Mutational analysis of a minibinder against a Deinococcus DUF3809 domain-containing protein

Target, the DUF3809 domain-containing protein: MILEAQQSFSLTHPHGQAAALAFVRDPSLALSRVRFLRGLAGNAEGVRGELIVPVPVLGEVDLPFFSLLQVTPDGATLTPQLISGERAWVEVSGTASADSTGLISFHFHFVAHLATPEAEGWGGAAFEKMVRAAAGRTLERVARELPQGIGAAVAAETAQ

Starting binder, 84 residues: DDEFFEEIADFGAELFENVDDDELFEAAAEFPEQLAEIGFKYQLARDGLGDEGLSERELRRRFRRLKKKFRRVLARALRRRARQ

The predicted pose of the binder on its target:
């Protein structure tokens, strides 16, 4: 099954545009305080890790991702790459742009790929219907945590 | 005749229709496993593999009680939110 969630929000980096640009161009730092992300590793090429989605009935689902980093004139983008050989994984797309005041506009898009549980459930489509509703809502809930987590990363950086 | 499976599935999806915050999600999240158990036991009963005394009638009774329990839990959670 395929599930989607999006999250758009804005944050101001207190040290201005140059600091904001540096922050968004380091996604392993910018995402380091998001509680549903684990195992983050990044470099100039991109960022990889796992999105942890605690789905009712299924339990904790680990969704690996790998996204390429592209530096833009006003920020950065993340472009998802396929994760071959995984029964569950997620595409993580993102954009961030910083203006002259240090205001950063974020947009994230998640596309989660889960193995269909229909063959393992009662009534086939009926079990899948319940799982799809639970997993979809959980992914939306996870996406809503991004502003708090990225805001915490800004706060941690500026306190140093 | 999959009417009961459809009833269970429709309620299972309904659990998450009105969930827009963490408190409501936590309230709803306890119910999918209990619904899945009812569904699995009903499938066994249909296949002639069910436990003695676990009829479709008893499973429908459990399902109705679970729906009532959820609606009370949801109502309680919504009242708490309205007081904030």
């Amino acid at each position: 099954m395929i599930l989607e969630a999006q999250q758009s929000f804005s944050l101001t980096h207190p040290h201005g545009q140059a600091a904001a640009l540096a922050f968004v161009r380091d996604p392993s730092l910018a995402l380091s305080r998001v509680r549903f992300l684990r195992g983050l590793a990044g470099n100039a090429e991109g960022v990889r890790g796992e999105l942890i989605v605690p789905v009712p009935v299924l339990g904790e689902v680990d969704l690996p991702f790998f996204s390429l980093l592209q530096v833009t004139p006003d920020g950065a983008t993340l472009t998802p790459q396929l994760i071959s050989g995984e029964r569950a994984w997620v595409e993580v797309s993102g954009t961030a742009s910083a203006d002259s005041t240090g205001l950063i506009s974020f947009h994230f898009h998640f596309v989660a790929h889960l193995a269909t549980p229909e063959a393992e459930g009662w009534g086939g489509a009926a079990f899948e219907k319940m799982v799809r509703a639970a997993a979809g809502r959980t992914l939306e809930r996870v996406a809503r945590e991004l502003p708090q987590g990225i805001g915490a990363a800004v706060a941690a950086e500026t306190a140093q | 005749d999959d009417e009961f499976f459809e009833e269970i599935a429709d309620f299972g999806a309904e659990l998450f229709e009105n969930v827009d915050d963490d408190e409501l999600f936590e309230a709803a999240a306890e119910f999918p496993e209990q619904l899945a158990e009812i569904g699995f036991k009903y499938q066994l009963a249909r296949d002639g593999l069910g436990d003695e005394g676990l009829s479709e009638r008893e499973l429908r009774r459990r399902f109705r009680r679970l729906k009532k329990k959820f609606r009370r839990v949801l109502a309680r959670a919504l009242r708490r939110r309205a007081r904030q």

The site ran from target Trp122, across a nonpolar patch formed by Met130 and loop residues Pro56 and Val57, to Arg137, Thr138 and Arg141 on a target helix. The binder covered it with helices 1 and 2, whose acidic residues paired with target Lys129 and Arg141. All structures and binding outcomes reported here were computed, and none was measured.

1. Asp21Ser with Phe25Tyr gave a large predicted gain over the starting design and became the baseline. On helix 2, Tyr25 kept the phenylalanine's contacts with target Arg137, Thr138 and Arg141, lost that with Pro56, and added a hydrogen bond to Thr138. Loop residue 21 only grazed target Arg144 in either form, so the new hydroxyl seemed the likelier cause.

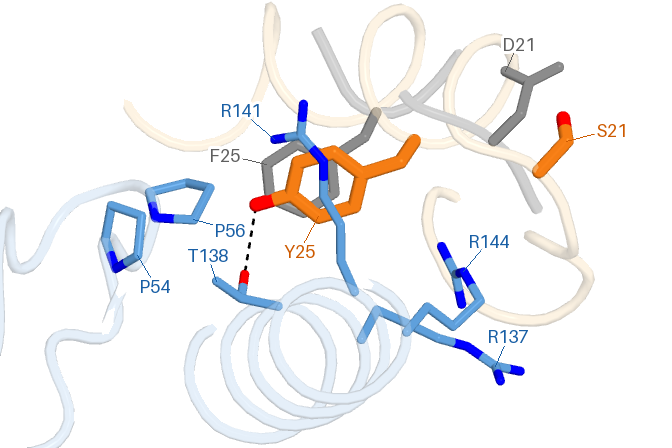
Phe25Tyr and Asp21Ser near target Arg137, Thr138, Arg141 and Arg144, with old side chains gray, new ones orange and target residues blue. Throughout, dashed lines are the polar contacts of just the one model drawn; the discussion ignores those that don't recur across predictions.

2. Tyr25His with Leu35Glu was predicted to weaken binding greatly. The mutant could not be placed reliably on the target. Histidine may have fallen short of target Thr138, while glutamate put a charge where Leu35, on helix 2, had met the nonpolar target Met130.

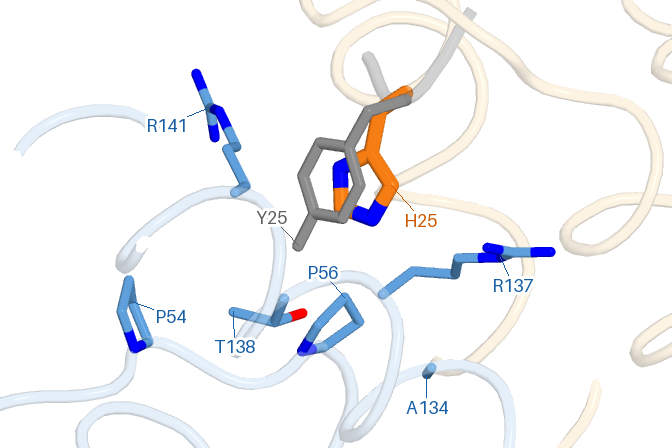
Tyr25His, overlaid on the baseline pose, near target Pro56, Arg137, Thr138 and Arg141.

3. Glu17Ala with Pro32Leu was predicted to strengthen binding, and both were carried forward. Pro32 had touched target Pro56, whereas leucine also reached Val57 and Met130. Binder Ala29 gained contact with target Pro56, and binder Glu33 hydrogen-bonded to the target Val57 backbone. Residue 17, on helix 1, kept its backbone hydrogen bond to target Arg137. Leucine plausibly filled the nonpolar patch better and steadied helix 2.

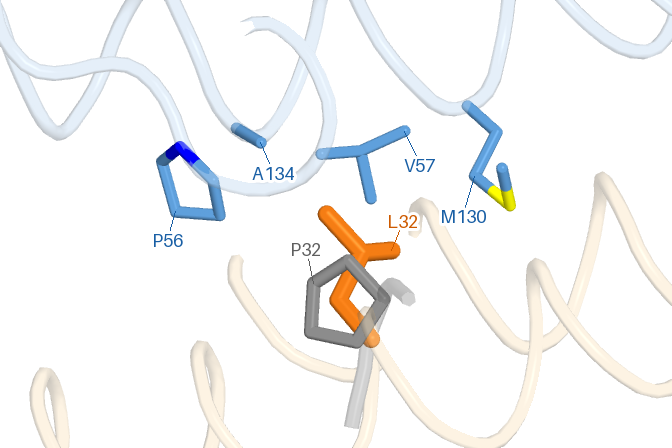
Pro32Leu beside target Pro56, Val57 and Met130.

4. Phe5Ile with Leu35Gln left predicted binding about the same and was not kept. Ile5, on helix 1, retained target Trp122 but lost Gly123, and Gln35 largely withdrew from target Met130. Binder Ala36 lost its backbone hydrogen bond to target Trp122, but both it and binder Ala9 moved against Met130, perhaps compensating.

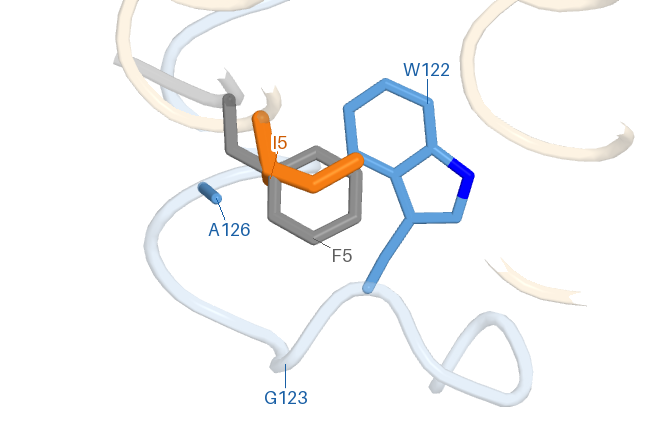
Phe5Ile beside target Trp122, Gly123 and Ala126.

5. The Glu26Asp and Ala36Val mutant was expected to be a weaker binder. Asp26 preserved the salt bridge to target Arg141. Val36 kept target Val57 and reached Phe127, but lost the backbone bond to Trp122. Binder Leu32 and Glu33 lost contact with target Pro56 and Val57, respectively, suggesting that the branched valine displaced helix 2.

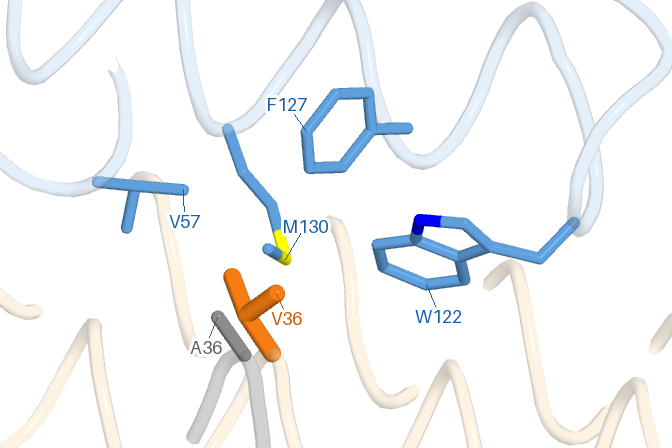
Ala36Val among target Val57, Trp122, Phe127 and Met130.

6. Ala13Trp with Tyr25Asn produced a large predicted loss. No dependable pose emerged. Asparagine removed the ring that had lain against target Pro56, Arg137, Thr138 and Arg141, and tryptophan on helix 1 may have crowded target Ala133, which alanine had only brushed.

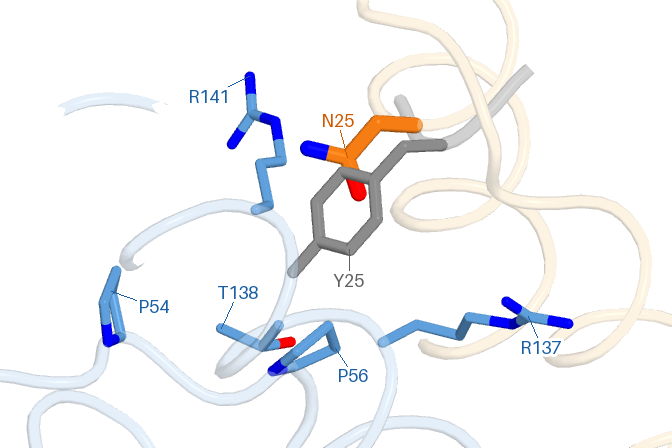
Tyr25Asn, overlaid on the baseline pose, near target Pro56, Thr138 and Arg141.

7. Tyr25Leu with Leu32Ala was predicted to weaken binding sharply. Of the tyrosine's target partners, Leu25 kept only Arg141, and the hydrogen bond to Thr138 disappeared. Ala32 scarcely reached target Pro56, Val57 and Met130. The smaller side chains probably left the interface underfilled.

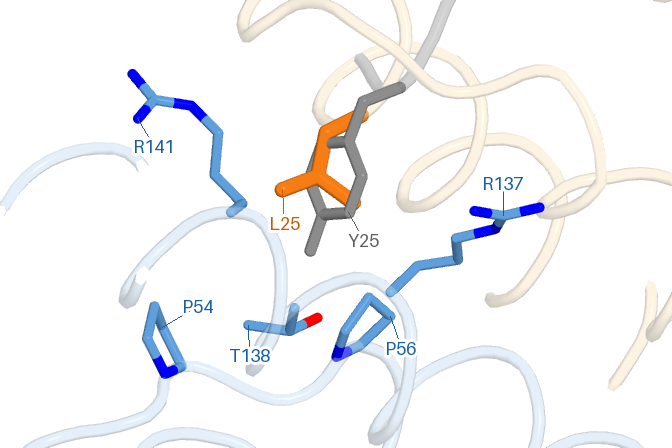
Tyr25Leu near target Pro56, Arg137, Thr138 and Arg141.

8. The Ile8Trp and Ala29Ile mutant was expected to be a much weaker binder. Its position on the target was uncertain. In the baseline, Ile8 on helix 1 rested against target Trp122, and Ala29 on helix 2 against target Pro56, so either larger replacement may have lacked room.

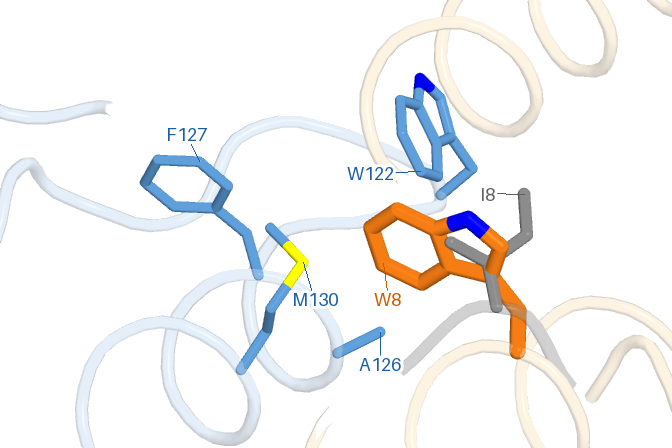
Ile8Trp near target Trp122, Phe127 and Met130.

9. Asp22His with Gly39Ala, both on helix 2, brought a large predicted loss. The complex could not be modelled with confidence. Histidine removed a negative charge paired with target Arg141, and alanine added a methyl group where glycine had skimmed target Trp122. Either could have been responsible.

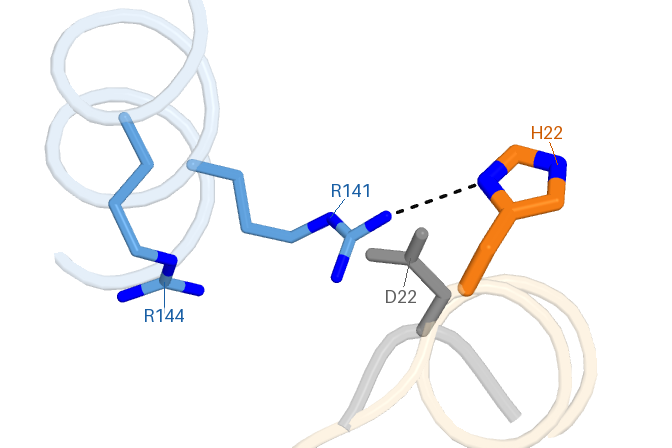
Asp22His near target Arg141 and Arg144.

10. Ile8Glu with Glu26Thr was predicted to weaken binding greatly. Neither new residue held a consistent contact, so the packing of residue 8 against target Trp122 and the salt bridge from residue 26 to target Arg141 were gone. Binder Ala36 also lost its backbone bond to Trp122. A carboxylate was probably a poor partner for that aromatic surface.

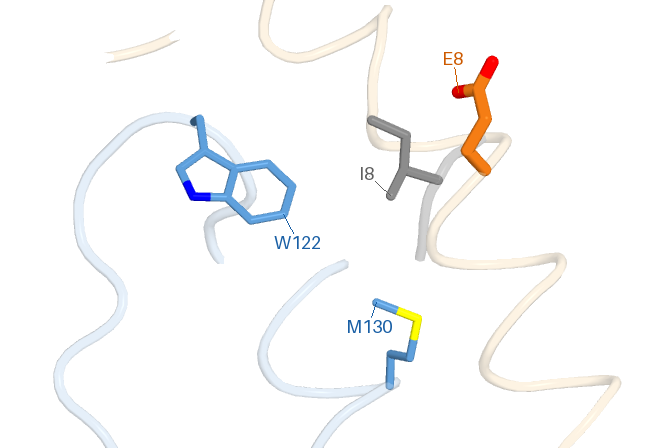
Ile8Glu near target Trp122 and Met130.

11. Phe16Leu with Ala17Leu gave a predicted loss. On helix 1, Leu16 kept target Ala134 and Arg137, including the backbone hydrogen bond, but no longer reached Ala133. Leu17 lost its own backbone bond to target Arg137. The broad phenyl ring may have covered the small target alanines better, although the mutations were not separated.

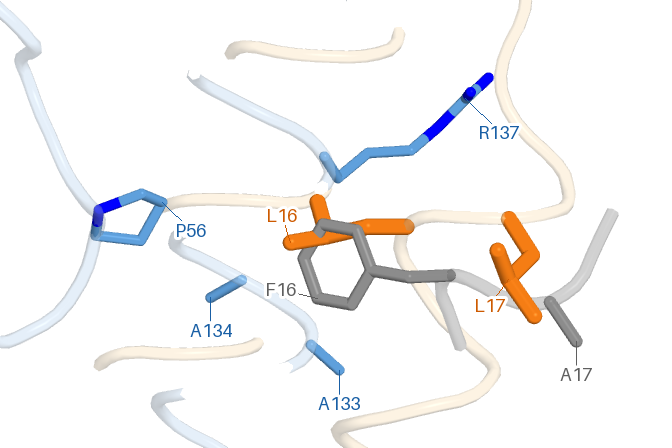
Phe16Leu and Ala17Leu beside target Ala133, Ala134 and Arg137.

12. The Tyr25Arg and Leu32Val mutant was expected to be a far weaker binder. It had no reliable pose. Arg25 may have been repelled by target Arg137 and Arg141, and valine offered less reach than leucine across target Pro56, Val57 and Met130.

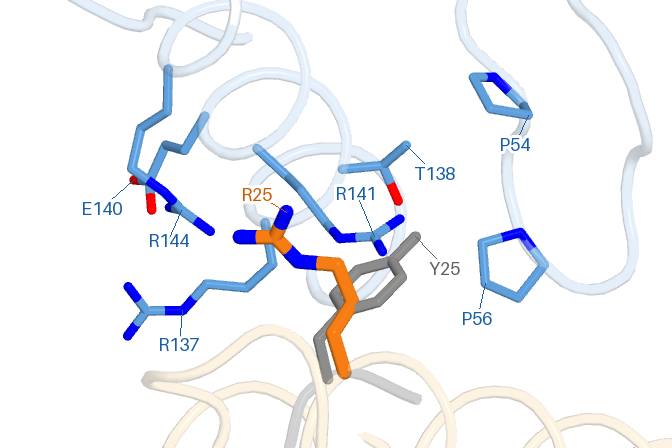
Tyr25Arg, overlaid on the baseline pose, near target Arg137, Thr138 and Arg141.

13. Phe5Glu with Val19Glu caused a large predicted loss. Glu5 kept target Gly123 but lost Trp122. Loop residue 19, previously marginal, formed salt bridges with target Arg137 and Arg141, yet those arginines lost their backbone bonds from binder Phe16 and Ala17 and their salt bridge from binder Glu26. The new charge pairs apparently replaced existing interactions while aromatic packing was given up.

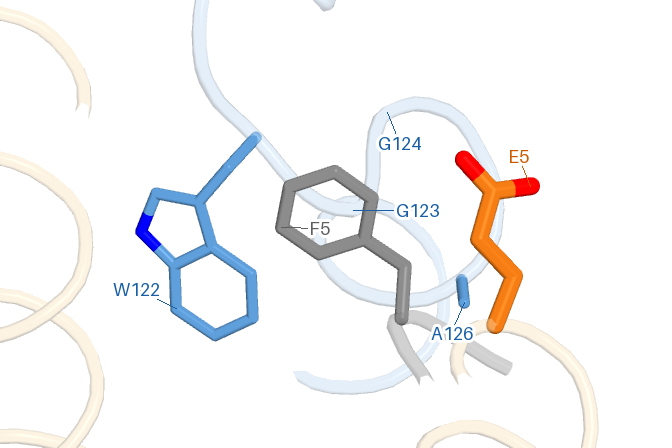
Phe5Glu beside target Trp122 and Gly123.

14. Ala17Glu with Glu26Tyr made no appreciable difference to predicted binding, and the baseline stood. Residue 17 kept its backbone bond to target Arg137, and Tyr26 replaced the salt bridge to target Arg141 with a hydrogen bond. Unless opposing effects cancelled, neither alanine at 17 nor a charge at 26 was essential.

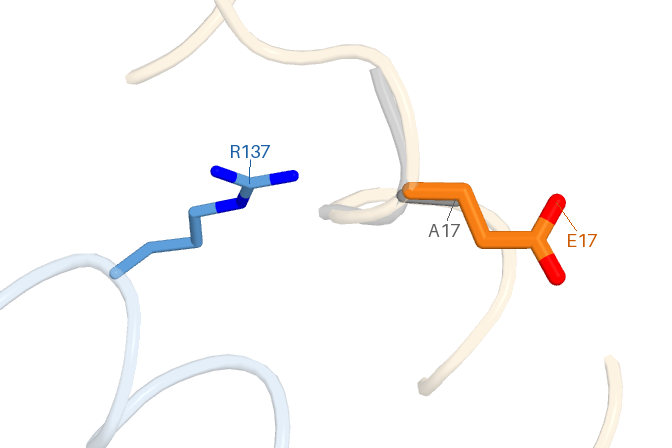
Ala17Glu beside target Arg137.

15. Ile8Val with Glu33Leu was predicted to weaken binding severely. Val8 still met target Trp122, and Leu33 on helix 2 still met target Val57, though without the hydrogen bond to its backbone. Binder Phe5 lost target Gly123, and binder Ala36 its bond to target Trp122. These modest changes did not explain the size of the loss.

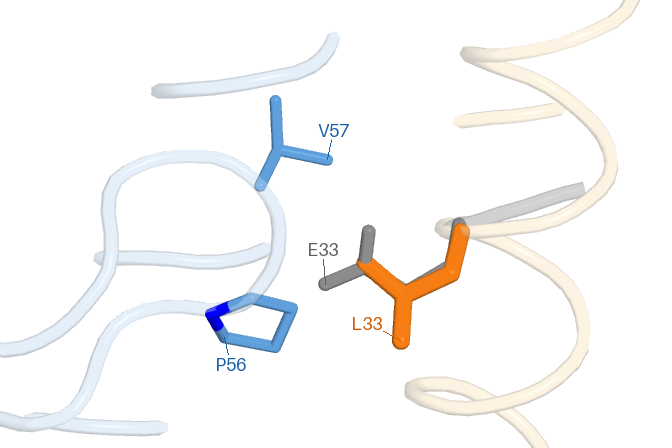
Glu33Leu beside target Pro56 and Val57.

16. The Glu33Val and Lys67Arg mutant was expected to be a stronger binder and became the baseline. Val33 gave up the hydrogen bond to target Val57 and only grazed that residue, while position 67, on helix 3, had no persistent target contact before or after. Binder Phe5 and Ala36 lost the same interactions as in mutant 15, but binder Ile8, Ala9 and Ala36 now closed around target Met130. The benefit may have come indirectly from this repacking.

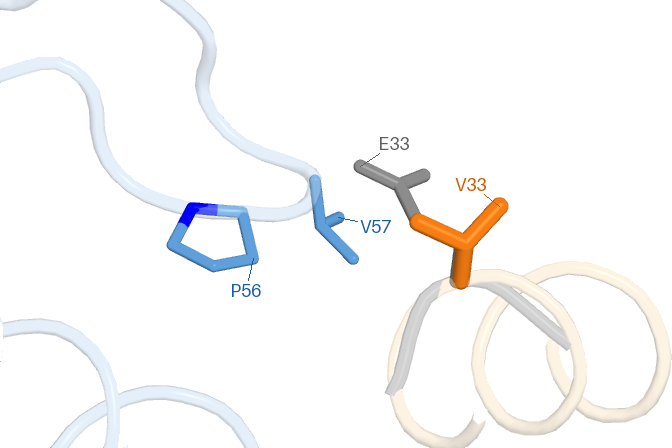
Glu33Val beside target Pro56 and Val57.

17. Phe5Tyr with Tyr25Phe resulted in a large predicted loss. Phe25 kept the ring contacts but could not hydrogen-bond to target Thr138. Tyr5 kept target Trp122 and added Gly123, while binder Ile8, Ala9 and Ala36 left target Met130. As in mutant 1, the result suggested a role for the Tyr25 hydroxyl without isolating it.

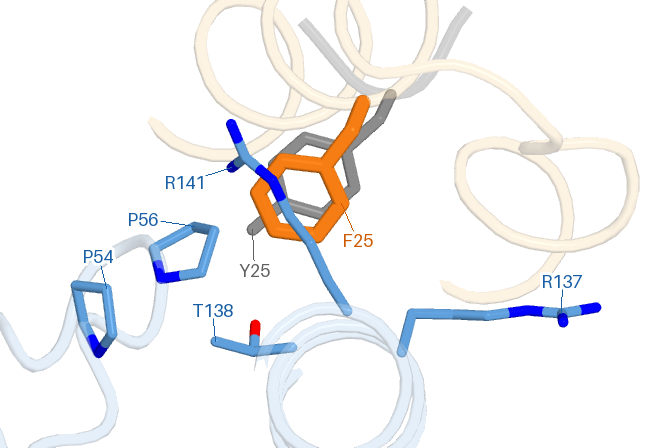
Tyr25Phe near target Pro56, Arg137, Thr138 and Arg141.

18. Ala29Met with Phe40Tyr was predicted to weaken binding greatly. Met29 kept target Pro56 and reached Ala134, but Tyr40, further along helix 2, retained only target Trp122, losing Glu118 and Phe127. Binder Ile8 and Ala9 left target Met130, and binder Leu32 left target Pro56. The added bulk may have shifted the helices, at a cost that new contacts with target Gly123 did not repay.

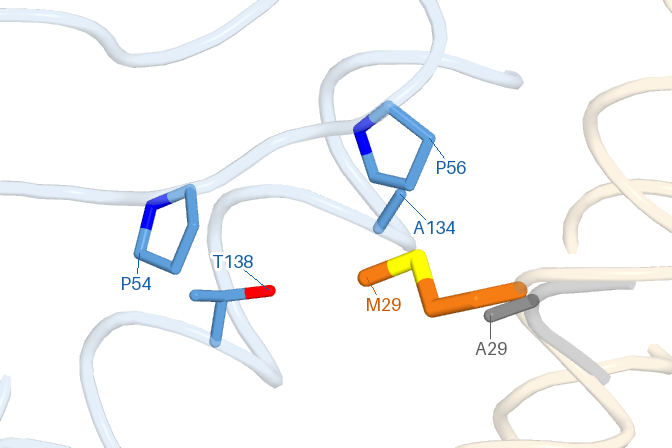
Ala29Met near target Pro56, Ala134 and Thr138.

The best design was mutant 16, which carried Glu17Ala, Asp21Ser, Phe25Tyr, Pro32Leu, Glu33Val and Lys67Arg. It had a confidently modelled interface and was expected to be a far stronger binder than the starting design.

Final sequence: DDEFFEEIADFGAELFANVDSDELYEAAAEFLVQLAEIGFKYQLARDGLGDEGLSERELRRRFRRLRKKFRRVLARALRRRARQ

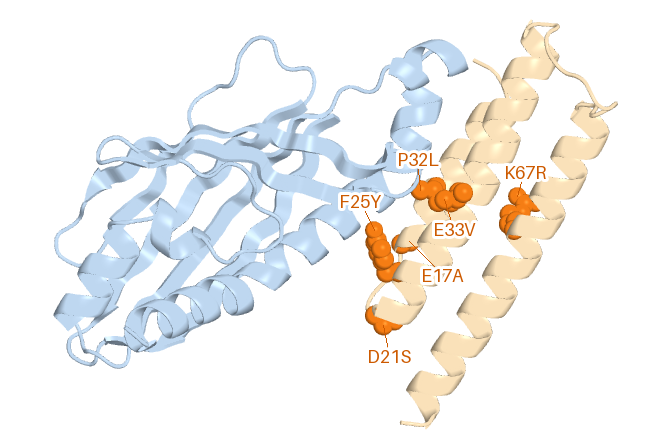
The final complex, with the target pale blue, the binder pale orange and side chains that differ from the start as orange spheres.

Because mutations came in pairs, the preferences at single positions remained inferences. The predictions favored tyrosine at binder position 25, with its ring against target Pro56, Arg137 and Arg141 and a hydrogen bond to Thr138. They also favored leucine at 32, spanning target Pro56, Val57 and Met130. Hydrophobic binder residues Phe5, Ile8 and Phe40 surrounded target Trp122, with isoleucine apparently tolerated at 5, and binder Phe16 covered target Ala133 and Ala134. Alanine suited the close approaches at binder positions 9, 29 and 36, while binder Asp10 and Asp22 supplied acidic partners for target Lys129 and Arg141.

The predictions disfavored mutants that replaced Tyr25, shortened Leu32, put acids at 5 or 8, or enlarged the small binder residues at 13, 29, 36 or 39. Overall, they favored snug nonpolar packing around target Trp122, Met130 and Pro56, with polar partners for target Lys129, Thr138 and Arg141.